# Reading a nanobody interface with DgoR

The target was DgoR, the D-galactonate repressor of Enterobacteriaceae; the sequence used may represent just one domain.

Target sequence: MTLNKTDRIVISLGKQIVSGKYVPGSALPAEAELCEEFETSRNIIREVFRSLMAKRLIEMKRYRGAFVAPRNQWNYLDTEVLQWVLENDYDRVLSAR

Starting nanobody (VHH): EVQLLESGGGEVQPGGSLRLSCAASGFTVSEYYMSWYRQAPGKQREWVSVIDGDGRTKYAESVKGRFTISRDNAKNTLYLQMSSLRAEDTAVYYCARLSVDSDSLPHFSWGQGTLVTVKP

Predicted complex (target, then binder):
């Protein structure tokens, strides 16, 4: 397995978005907070944001940071998005038991 | 009531072909993201292919060039044409509808599955 730090953070935040920890219209933590949380640089967090934007999971708002996009705008042709939706759906069924 | 009924599975030799069908009722297939997933024994269910309402398609890298997803809107049926089959393609194949709603988390509706076995 050759996941770099950017990929690991994309997966972590992407799963949190898909699971609803960050709901549409809400802000993600600021870059500085994410750097502290993931023990990483601003350049890596910006790469993470670019990846999440390519998946259409977030939108960048000038001077206000990253916000979760409406769920109907998410890229459901992206293989990772589809996988995270599947995993979250399965986990919800297990938790309801 | 939403129903998804898969058919077309069976045993096939390596290099063979099968066509899977998924007859849908209770909704219009062209209005949703429709997908094929598969689950081999002891493994997680994995994505195979998706088709959207505009007819755009995507495939898992492991099946690209060998499998083709399509639909027949008049029959309200989703298809997966499988060719050049390999032992690693052995799995139960599931048809899935993805429901997307602004007020709830995305979720899948599933068929019962159809078994594809690729024998040596």
């Amino acid at each position: 397995m050759t996941l770099n730090k950017t990929d690991r953070i994309v997966i972590s935040l992407g799963k949190q978005i898909v699971s609803g920890k960050y709901v549409p219209g809400s802000a993600l933590p600021a870059e500085a907070e994410l750097c502290e949380e993931f023990e990483t640089s601003r350049n890596i967090i910006r790469e993470v944001f670019r990846s999440l934007m390519a998946k259409r999971l977030i939108e960048m708002k000038r001077y206000r940071g990253a916000f979760v996009a409406p769920r109907n705008q998410w890229n459901y042709l992206d293989t990772e998005v589809l996988q995270w939706v599947l995993e979250n759906d399965y986990d919800r069924v297990l938790s309801a038991r | 009531e939403v129903q998804l009924l898969e058919s077309g599975g069976g045993e096939v030799q390596p290099g063979g072909s099968l066509r899977l069908s998924c007859a849908a009722s209770g909704f219009t297939v062209s209005e949703y993201y429709m997908s094929w997933y598969r689950q081999a024994p002891g493994k997680q269910r994995e994505w195979v292919s998706v088709i959207d309402g505009d007819g755009r398609t995507k495939y898992a890298e492991s099946v690209k060039g060998r499998f083709t997803i399509s639909r027949d809107n008049a029959k309200n049926t989703l298809y997966l044409q499988m060719s050049s089959l390999r032992a690693e393609d052995t799995a139960v194949y599931y048809c899935a509808r993805l429901s997307v709603d602004s007020d709830s988390l995305p979720h899948f509706s599933w068929g019962q599955g159809t078994l594809v076995t690729v024998k040596p």

The site was mostly helical, with a loop carrying Trp74, Tyr76 and Leu77. These DgoR residues joined Leu82, Val85 and Leu86 in a hydrophobic surface, accompanied by polar Ser19, Arg71, Asp89 and Arg92. Numbering runs sequentially along each chain, without an antibody scheme.

All structures and outcomes here were computed, not measured. A script chose the substitutions, always in the nanobody and always on the running best.

## Candidate 1

Tyr33 to Trp in CDR1 came with Asp101 to Arg in CDR3. Tyr33 had rested on DgoR's Tyr76 and Leu77, while Asp101 grazed its Arg71.

The calculations indicated that the pair was roughly neutral toward complex formation, so the starting design stayed. Trp33 kept only the Tyr76 contact, and binder Ser104 gained a backbone hydrogen bond to Arg71, possibly offsetting that loss.

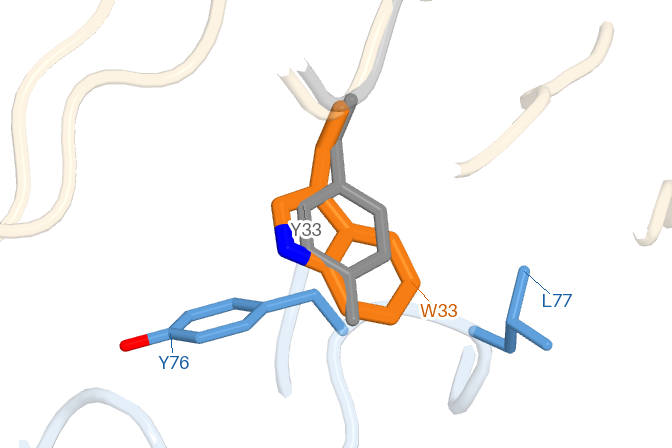
Tyr33 to Trp, with the old side chain gray, the new one orange, and target Tyr76 and Leu77 blue. The close-ups each come from a single predicted structure, whose polar contacts are dashed; the text counts only contacts that most of the models share.

## Candidate 2

CDR3 received Val100 to Asp, Pro106 to Leu and Phe108 to Leu. On DgoR, Val100 had touched Arg71, Asn72 and Tyr76; Pro106 had touched Arg71, Trp74, Tyr76 and Val85; and Phe108 had met Val85, Leu86 and Asp89.

Following these substitutions, the modelled complex was far less stable, and they were dropped. No reliable pose emerged, plausibly because three hydrophobic contact residues were disturbed at once.

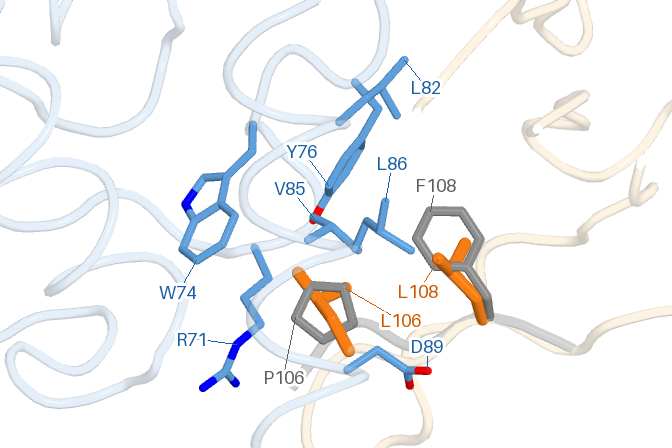
Pro106 to Leu and Phe108 to Leu, with target Trp74, Tyr76, Val85 and Leu86.

## Candidate 3

Leu105 to Pro was paired with Phe108 to Tyr. Leu105 had contacted target Ser19 and Arg92, and Phe108 had supplemented its packing with a backbone hydrogen bond to target Asp89.

According to the prediction, this variant bound better, and it became the running best. Pro105 kept Ser19, while Tyr108 kept target Val85 and Leu86 but lost Asp89. Target Arg71 traded contact with binder Pro106 for a backbone hydrogen bond with binder Ser104. Proline may have stiffened CDR3 in a useful shape, though neither substitution was tested alone.

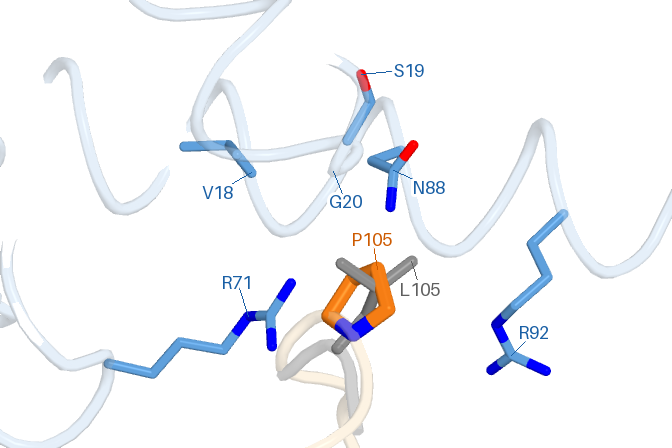
Leu105 to Pro, with target Ser19, Arg71 and Arg92.

## Candidate 4

Tyr33 to Trp returned alongside Tyr108 to Ile. The former tyrosine had covered target Tyr76 and Leu77, the latter Val85 and Leu86.

On this prediction, the pair would make binding much weaker, so it was discarded. Trp33 again touched only Tyr76. Ile108 retained both neighbors and added target Asp89, to which binder His107 now hydrogen-bonded. These contacts did not explain the drop, but the earlier tolerance of Trp33 cast suspicion on losing the ring at 108.

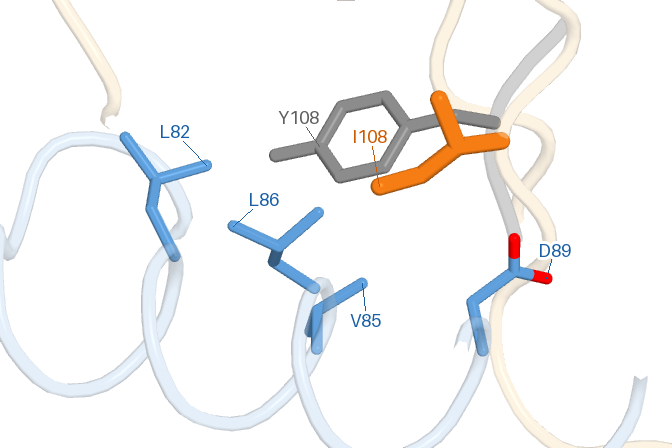
Tyr108 to Ile, with target Val85, Leu86 and Asp89.

## Candidate 5

This candidate combined Tyr33 to Val, Arg56 to Asp and Ser102 to Tyr. On the target, Tyr33 had lain against Tyr76 and Leu77, Arg56 had brushed Leu77, and Ser102 had made a backbone hydrogen bond to Arg71.

Against the running best, it roughly tied on predicted affinity and was not adopted. Val33 still touched Tyr76, Asp56 remained peripheral, and Tyr102 preserved the bond, presumably because a backbone interaction need not depend on the side chain.

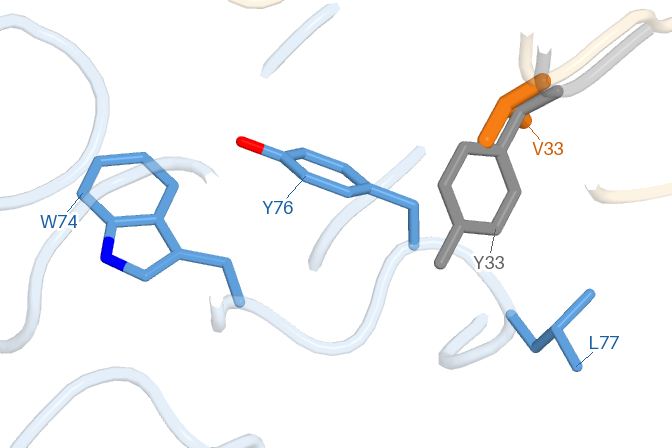
Tyr33 to Val, with target Trp74, Tyr76 and Leu77.

## Candidate 6

Val100 to Ile accompanied Tyr108 to Val. Val100 had sat against target Arg71, Asn72 and Tyr76, and Tyr108 against Val85 and Leu86.

The calculations indicated that the pair disfavored complex formation, and it was rejected. Ile100 kept the same partners, whereas Val108 exchanged its hydrophobic neighbors for packing and a backbone hydrogen bond with target Asp89. Valine was probably too short to replace the ring.

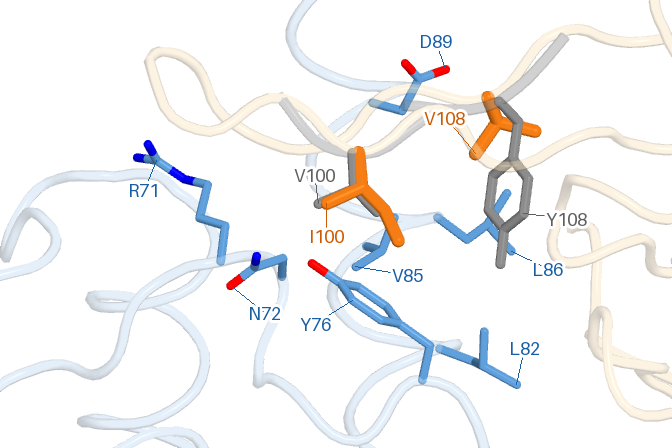
Val100 to Ile and Tyr108 to Val, with target Arg71, Tyr76, Val85 and Asp89.

## Candidate 7

Tyr33 to Arg and Arg56 to Lys joined Tyr108 to Val. The tyrosines had covered DgoR's Tyr76, Leu77, Val85 and Leu86, with Arg56 just reaching Leu77.

Following these substitutions, the predicted complex was much less stable, and the running best stood. The nanobody could not be placed confidently. A charge beside the hydrophobic loop may have compounded the loss of the ring at 108.

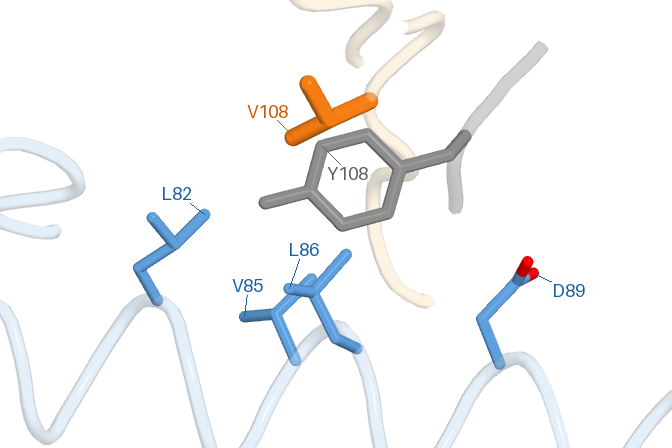
Tyr108 to Val, with target Leu82, Val85, Leu86 and Asp89.

## Candidate 8

Val100 to Phe and Pro106 to Tyr put aromatic rings into CDR3. Val100 had contacted target Arg71, Asn72 and Tyr76, while Pro106 nestled among Trp74, Tyr76 and Val85.

According to the prediction, this variant bound far worse than the running best and was set aside. With no dependable pose to inspect, crowding around Tyr76 was only a plausible explanation.

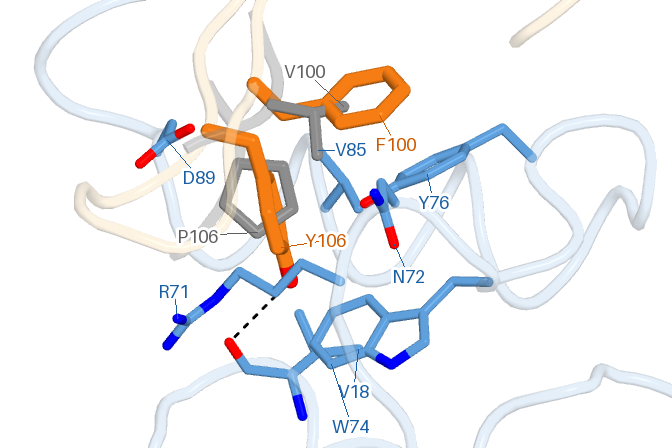
Pro106 to Tyr and Val100 to Phe, with target Arg71, Trp74, Tyr76 and Val85.

## Candidate 9

The substitutions were Asp101 to Glu, Ser104 to Tyr and Pro106 to Gln. Asp101 had skimmed target Arg71, Ser104 had made a backbone hydrogen bond to it, and Pro106 had met target Trp74, Tyr76 and Val85.

On this prediction, the trio would weaken binding greatly, so none was kept. Glu101 stayed marginal and Tyr104 lost the bond. Gln106 retained proline's partners, adding Arg71 and a hydrogen bond to Tyr76, and binder Pro105 reached target Arg92. The extra contacts apparently could not repay the lost bond or loop rigidity.

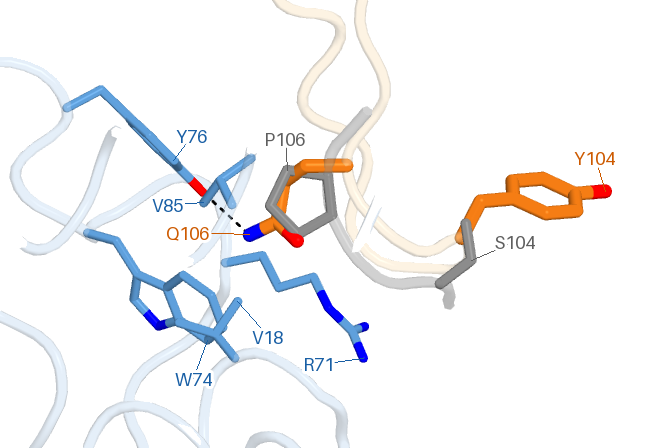
Pro106 to Gln and Ser104 to Tyr, with target Arg71, Trp74, Tyr76 and Val85.

## Candidate 10

Ser104 to Arg came with Tyr108 to Phe. Ser104 had bonded through its backbone to target Arg71, and Tyr108 had leaned on target Val85 and Leu86.

The variant about tied with the running best on computed affinity and was not retained. All those contacts survived, suggesting that the hydroxyl at 108 mattered little.

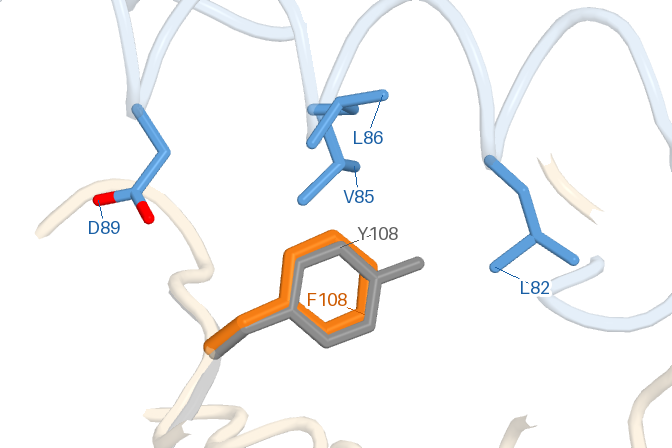
Tyr108 to Phe, with target Val85 and Leu86.

## Candidate 11

Asp52 to Asn and Arg56 to Gln in CDR2 accompanied Ser99 to Asp in CDR3. Both CDR2 residues had only brushed target Leu77, and Ser99 had no consistent target partner.

The calculations indicated that the trio favored complex formation, making it the running best. Gln56 settled against Leu77, Asn52 still grazed it, and Asp99 made no lasting contact. Neutral amides may have suited the leucine's surroundings better than charges, but the contributions could not be separated.

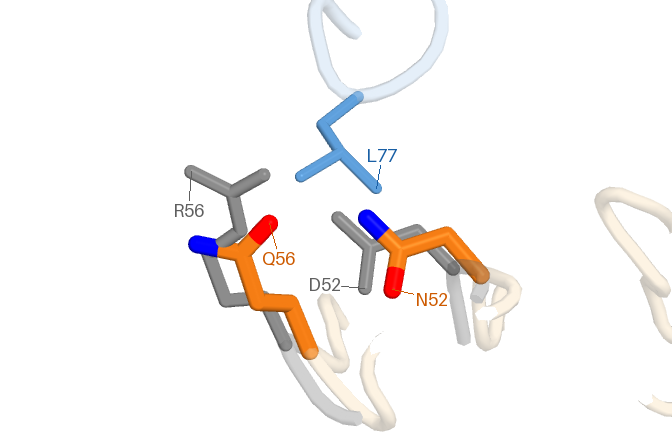
Arg56 to Gln and Asp52 to Asn, with target Leu77.

## Candidate 12

Val50 to Met, Asn52 to Leu and Ser102 to Trp came together. Val50 had pressed on target Leu77, Asn52 had skimmed it, and Ser102 had bonded through its backbone to target Arg71.

Following these substitutions, the computed complex was far less stable, and they were abandoned. No trustworthy pose resulted. Since position 102 had tolerated tyrosine, the CDR2 changes were reasonable suspects, although tryptophan is bulkier still.

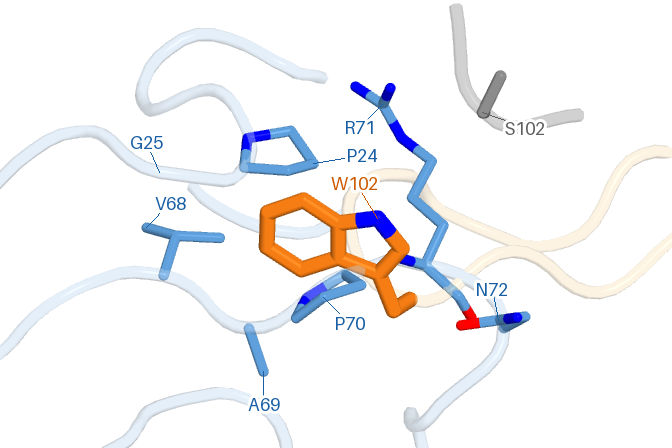
Ser102 to Trp, laid onto the earlier design's pose, with target Pro70, Arg71 and Asn72.

## Candidate 13

Tyr33 to Val was combined with Val50 to Lys. Both old residues had touched target Leu77, and Tyr33 also met Tyr76.

The variant was predicted to bind far worse than the running best and was dropped. It adopted a different pose, with Lys50 forming a salt bridge to target Glu36 and Val33 grazing target Ala32, Glu33 and Glu36. Val33 had been tolerated before, so a charge facing Leu77 was the likelier cause.

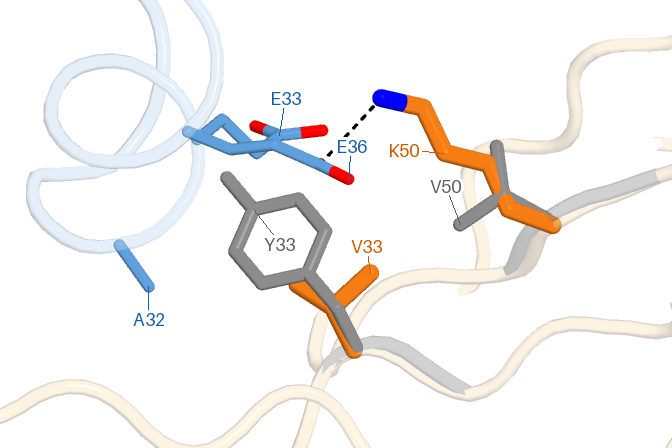
Val50 to Lys and Tyr33 to Val, with the old binder laid onto the new pose beside target Ala32, Glu33 and Glu36.

## Candidate 14

Ser104 to Pro was paired with His107 to Tyr. Ser104 had made its backbone bond to target Arg71, while His107 lay against target Asp89 and Arg92.

On this prediction, binding would be much weaker, so the running best stayed. Pro104 lost steady contact, and Tyr107 met target Arg71, Val85 and Asp89, with a backbone bond to the last. Binder Ser102, Pro105 and Pro106 lost their respective interactions with Arg71, Ser19 and Trp74, suggesting that CDR3 had been reshaped.

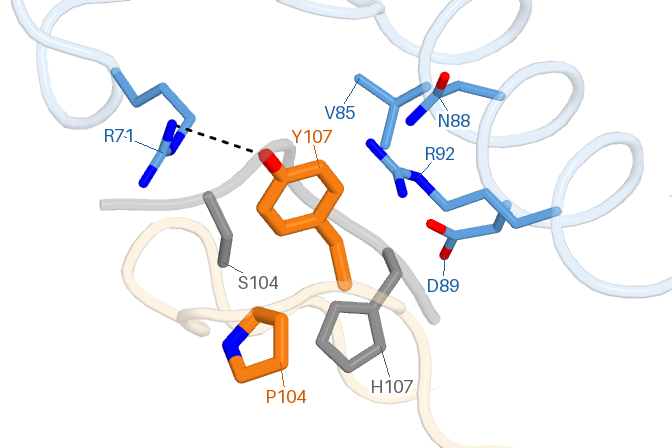
His107 to Tyr and Ser104 to Pro, with target Arg71, Val85, Asp89 and Arg92.

## Candidate 15

Tyr33 to Asn accompanied Val50 to Leu. Tyr33 had covered target Tyr76 and Leu77, sharing the latter with Val50.

Against the running best, this variant won on predicted affinity and replaced it. Asn33 hydrogen-bonded to Tyr76's backbone, and Leu50 kept the Leu77 contact. Binder Gln56 and Lys58 stopped packing against Leu77, with Lys58 bonding to its backbone instead. Together, the substitutions may have better matched the loop's polar backbone and greasy side chains.

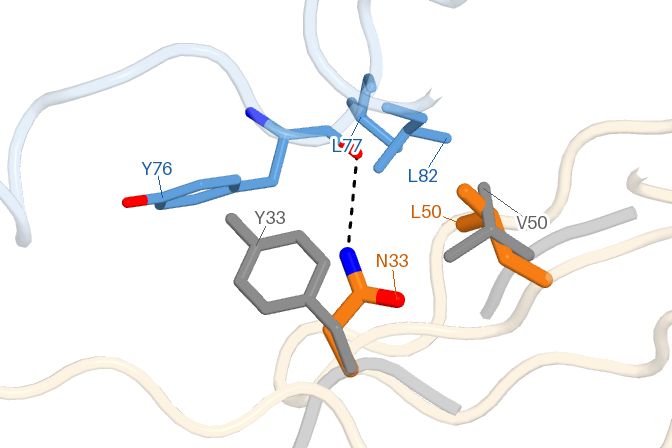
Val50 to Leu and Tyr33 to Asn, with target Tyr76, Leu77 and Leu82.

## Candidate 16

Asn52 to Pro came with Leu98 to Arg. Asn52 had lightly touched target Leu77, and Leu98 had rested on target Tyr76.

The calculations indicated that the pair strongly disfavored complex formation, and it was discarded. The pose was uncertain. Arginine may have buried a charge, or proline may have distorted CDR2.

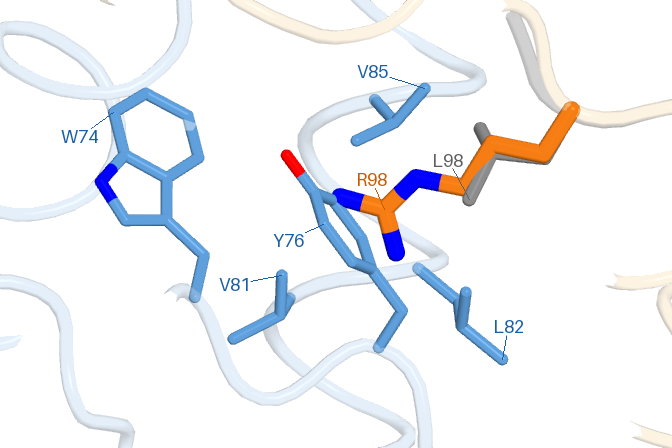
Leu98 to Arg, laid onto the earlier design's pose, with target Trp74, Tyr76, Leu82 and Val85.

## Candidate 17

Gln56 to Asp joined Tyr108 to Thr. By now Gln56 only grazed target Leu77, and Tyr108 lay on target Val85.

Following these substitutions, the modelled complex was far less stable, and neither was kept. Asp56 packed against Leu77, while Thr108 left Val85 to hydrogen-bond with target Asp89, which lost its bond to binder Trp110. Given the earlier tolerance of Asp56, the missing ring again seemed responsible.

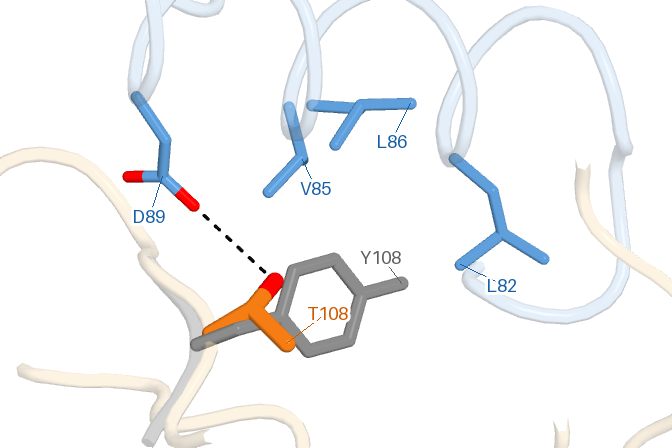
Tyr108 to Thr, with target Val85, Leu86 and Asp89.

## Candidate 18

Asn52 to Leu was combined with Pro105 to Tyr. Asn52 had sat at the edge of target Leu77, and Pro105 against target Ser19.

According to the prediction, the variant bound far worse than the running best, which stayed. No convincing pose was found. Lost proline rigidity could have contributed, but Leu52 had also appeared in candidate 12, leaving the cause unresolved.

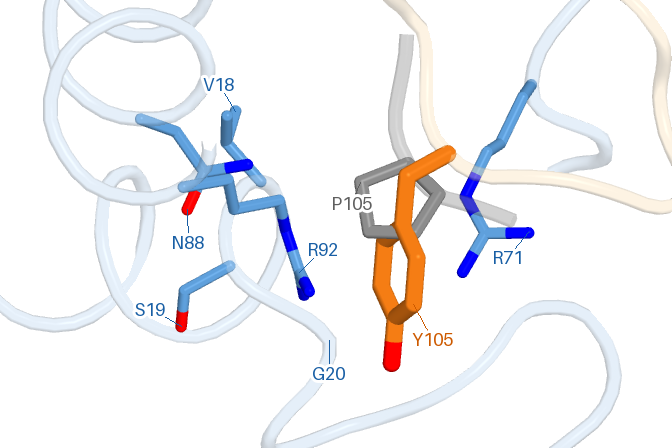
Pro105 to Tyr, with target Ser19, Arg71 and Arg92.

## Candidate 19

Lys58 to Thr accompanied Pro106 to Ile. Lys58 had hydrogen-bonded to the backbone of target Leu77, and Pro106 had fitted against target Trp74, Tyr76 and Val85.

On this prediction, the pair would make binding much weaker, and it was rejected. Placement was unreliable. Threonine was probably too short for lysine's bond, and isoleucine may not have reproduced proline's compact shape.

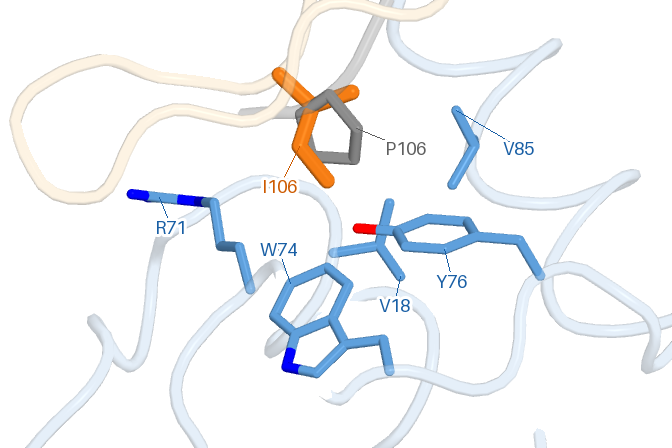
Pro106 to Ile, with target Trp74, Tyr76 and Val85.

## What the predictions favored

Candidate 15 was the overall best, with a confidently modelled interface and far better predicted binding than the start. It carried Tyr33 to Asn, Val50 to Leu, Asp52 to Asn, Arg56 to Gln, Ser99 to Asp, Leu105 to Pro and Phe108 to Tyr.

Final sequence: EVQLLESGGGEVQPGGSLRLSCAASGFTVSEYNMSWYRQAPGKQREWVSLINGDGQTKYAESVKGRFTISRDNAKNTLYLQMSSLRAEDTAVYYCARLDVDSDSPPHYSWGQGTLVTVKP

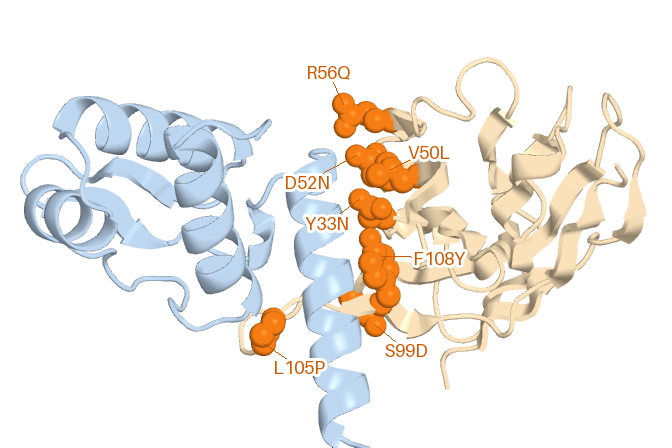
The final complex, with the target pale blue, the binder pale orange, and side chains differing from the start as orange spheres.

Because substitutions always came in groups, preferences at single positions remain inferences. In CDR3, the predictions favored Pro106 against DgoR's Trp74, Tyr76 and Val85, an aromatic Tyr or Phe at 108 over Val85, and aliphatic Leu98 and Val100 beside Tyr76. They also favored a loop shape that let binder residues 102 and 104 make backbone bonds to target Arg71, with Pro105 on target Ser19 and His107 on target Asp89.

Around DgoR's Tyr76 and Leu77, the preferred binder combined an aliphatic residue at 50, neutral amides at 52 and 56, and Asn33 and Lys58 bonding to the target backbone. The unvaried framework supplied Tyr37, Trp47 and Trp110 over the helical surface bearing target Leu82 and Leu86, and Arg45 bonding to target Tyr90.

The predictions argued against replacing Pro106, removing the ring at 108, or introducing leucine at 52, proline at 104 or charges at 50, 98 and 100. They favored adding hydrogen bonds where hydrophobic packing and CDR3 shape were preserved.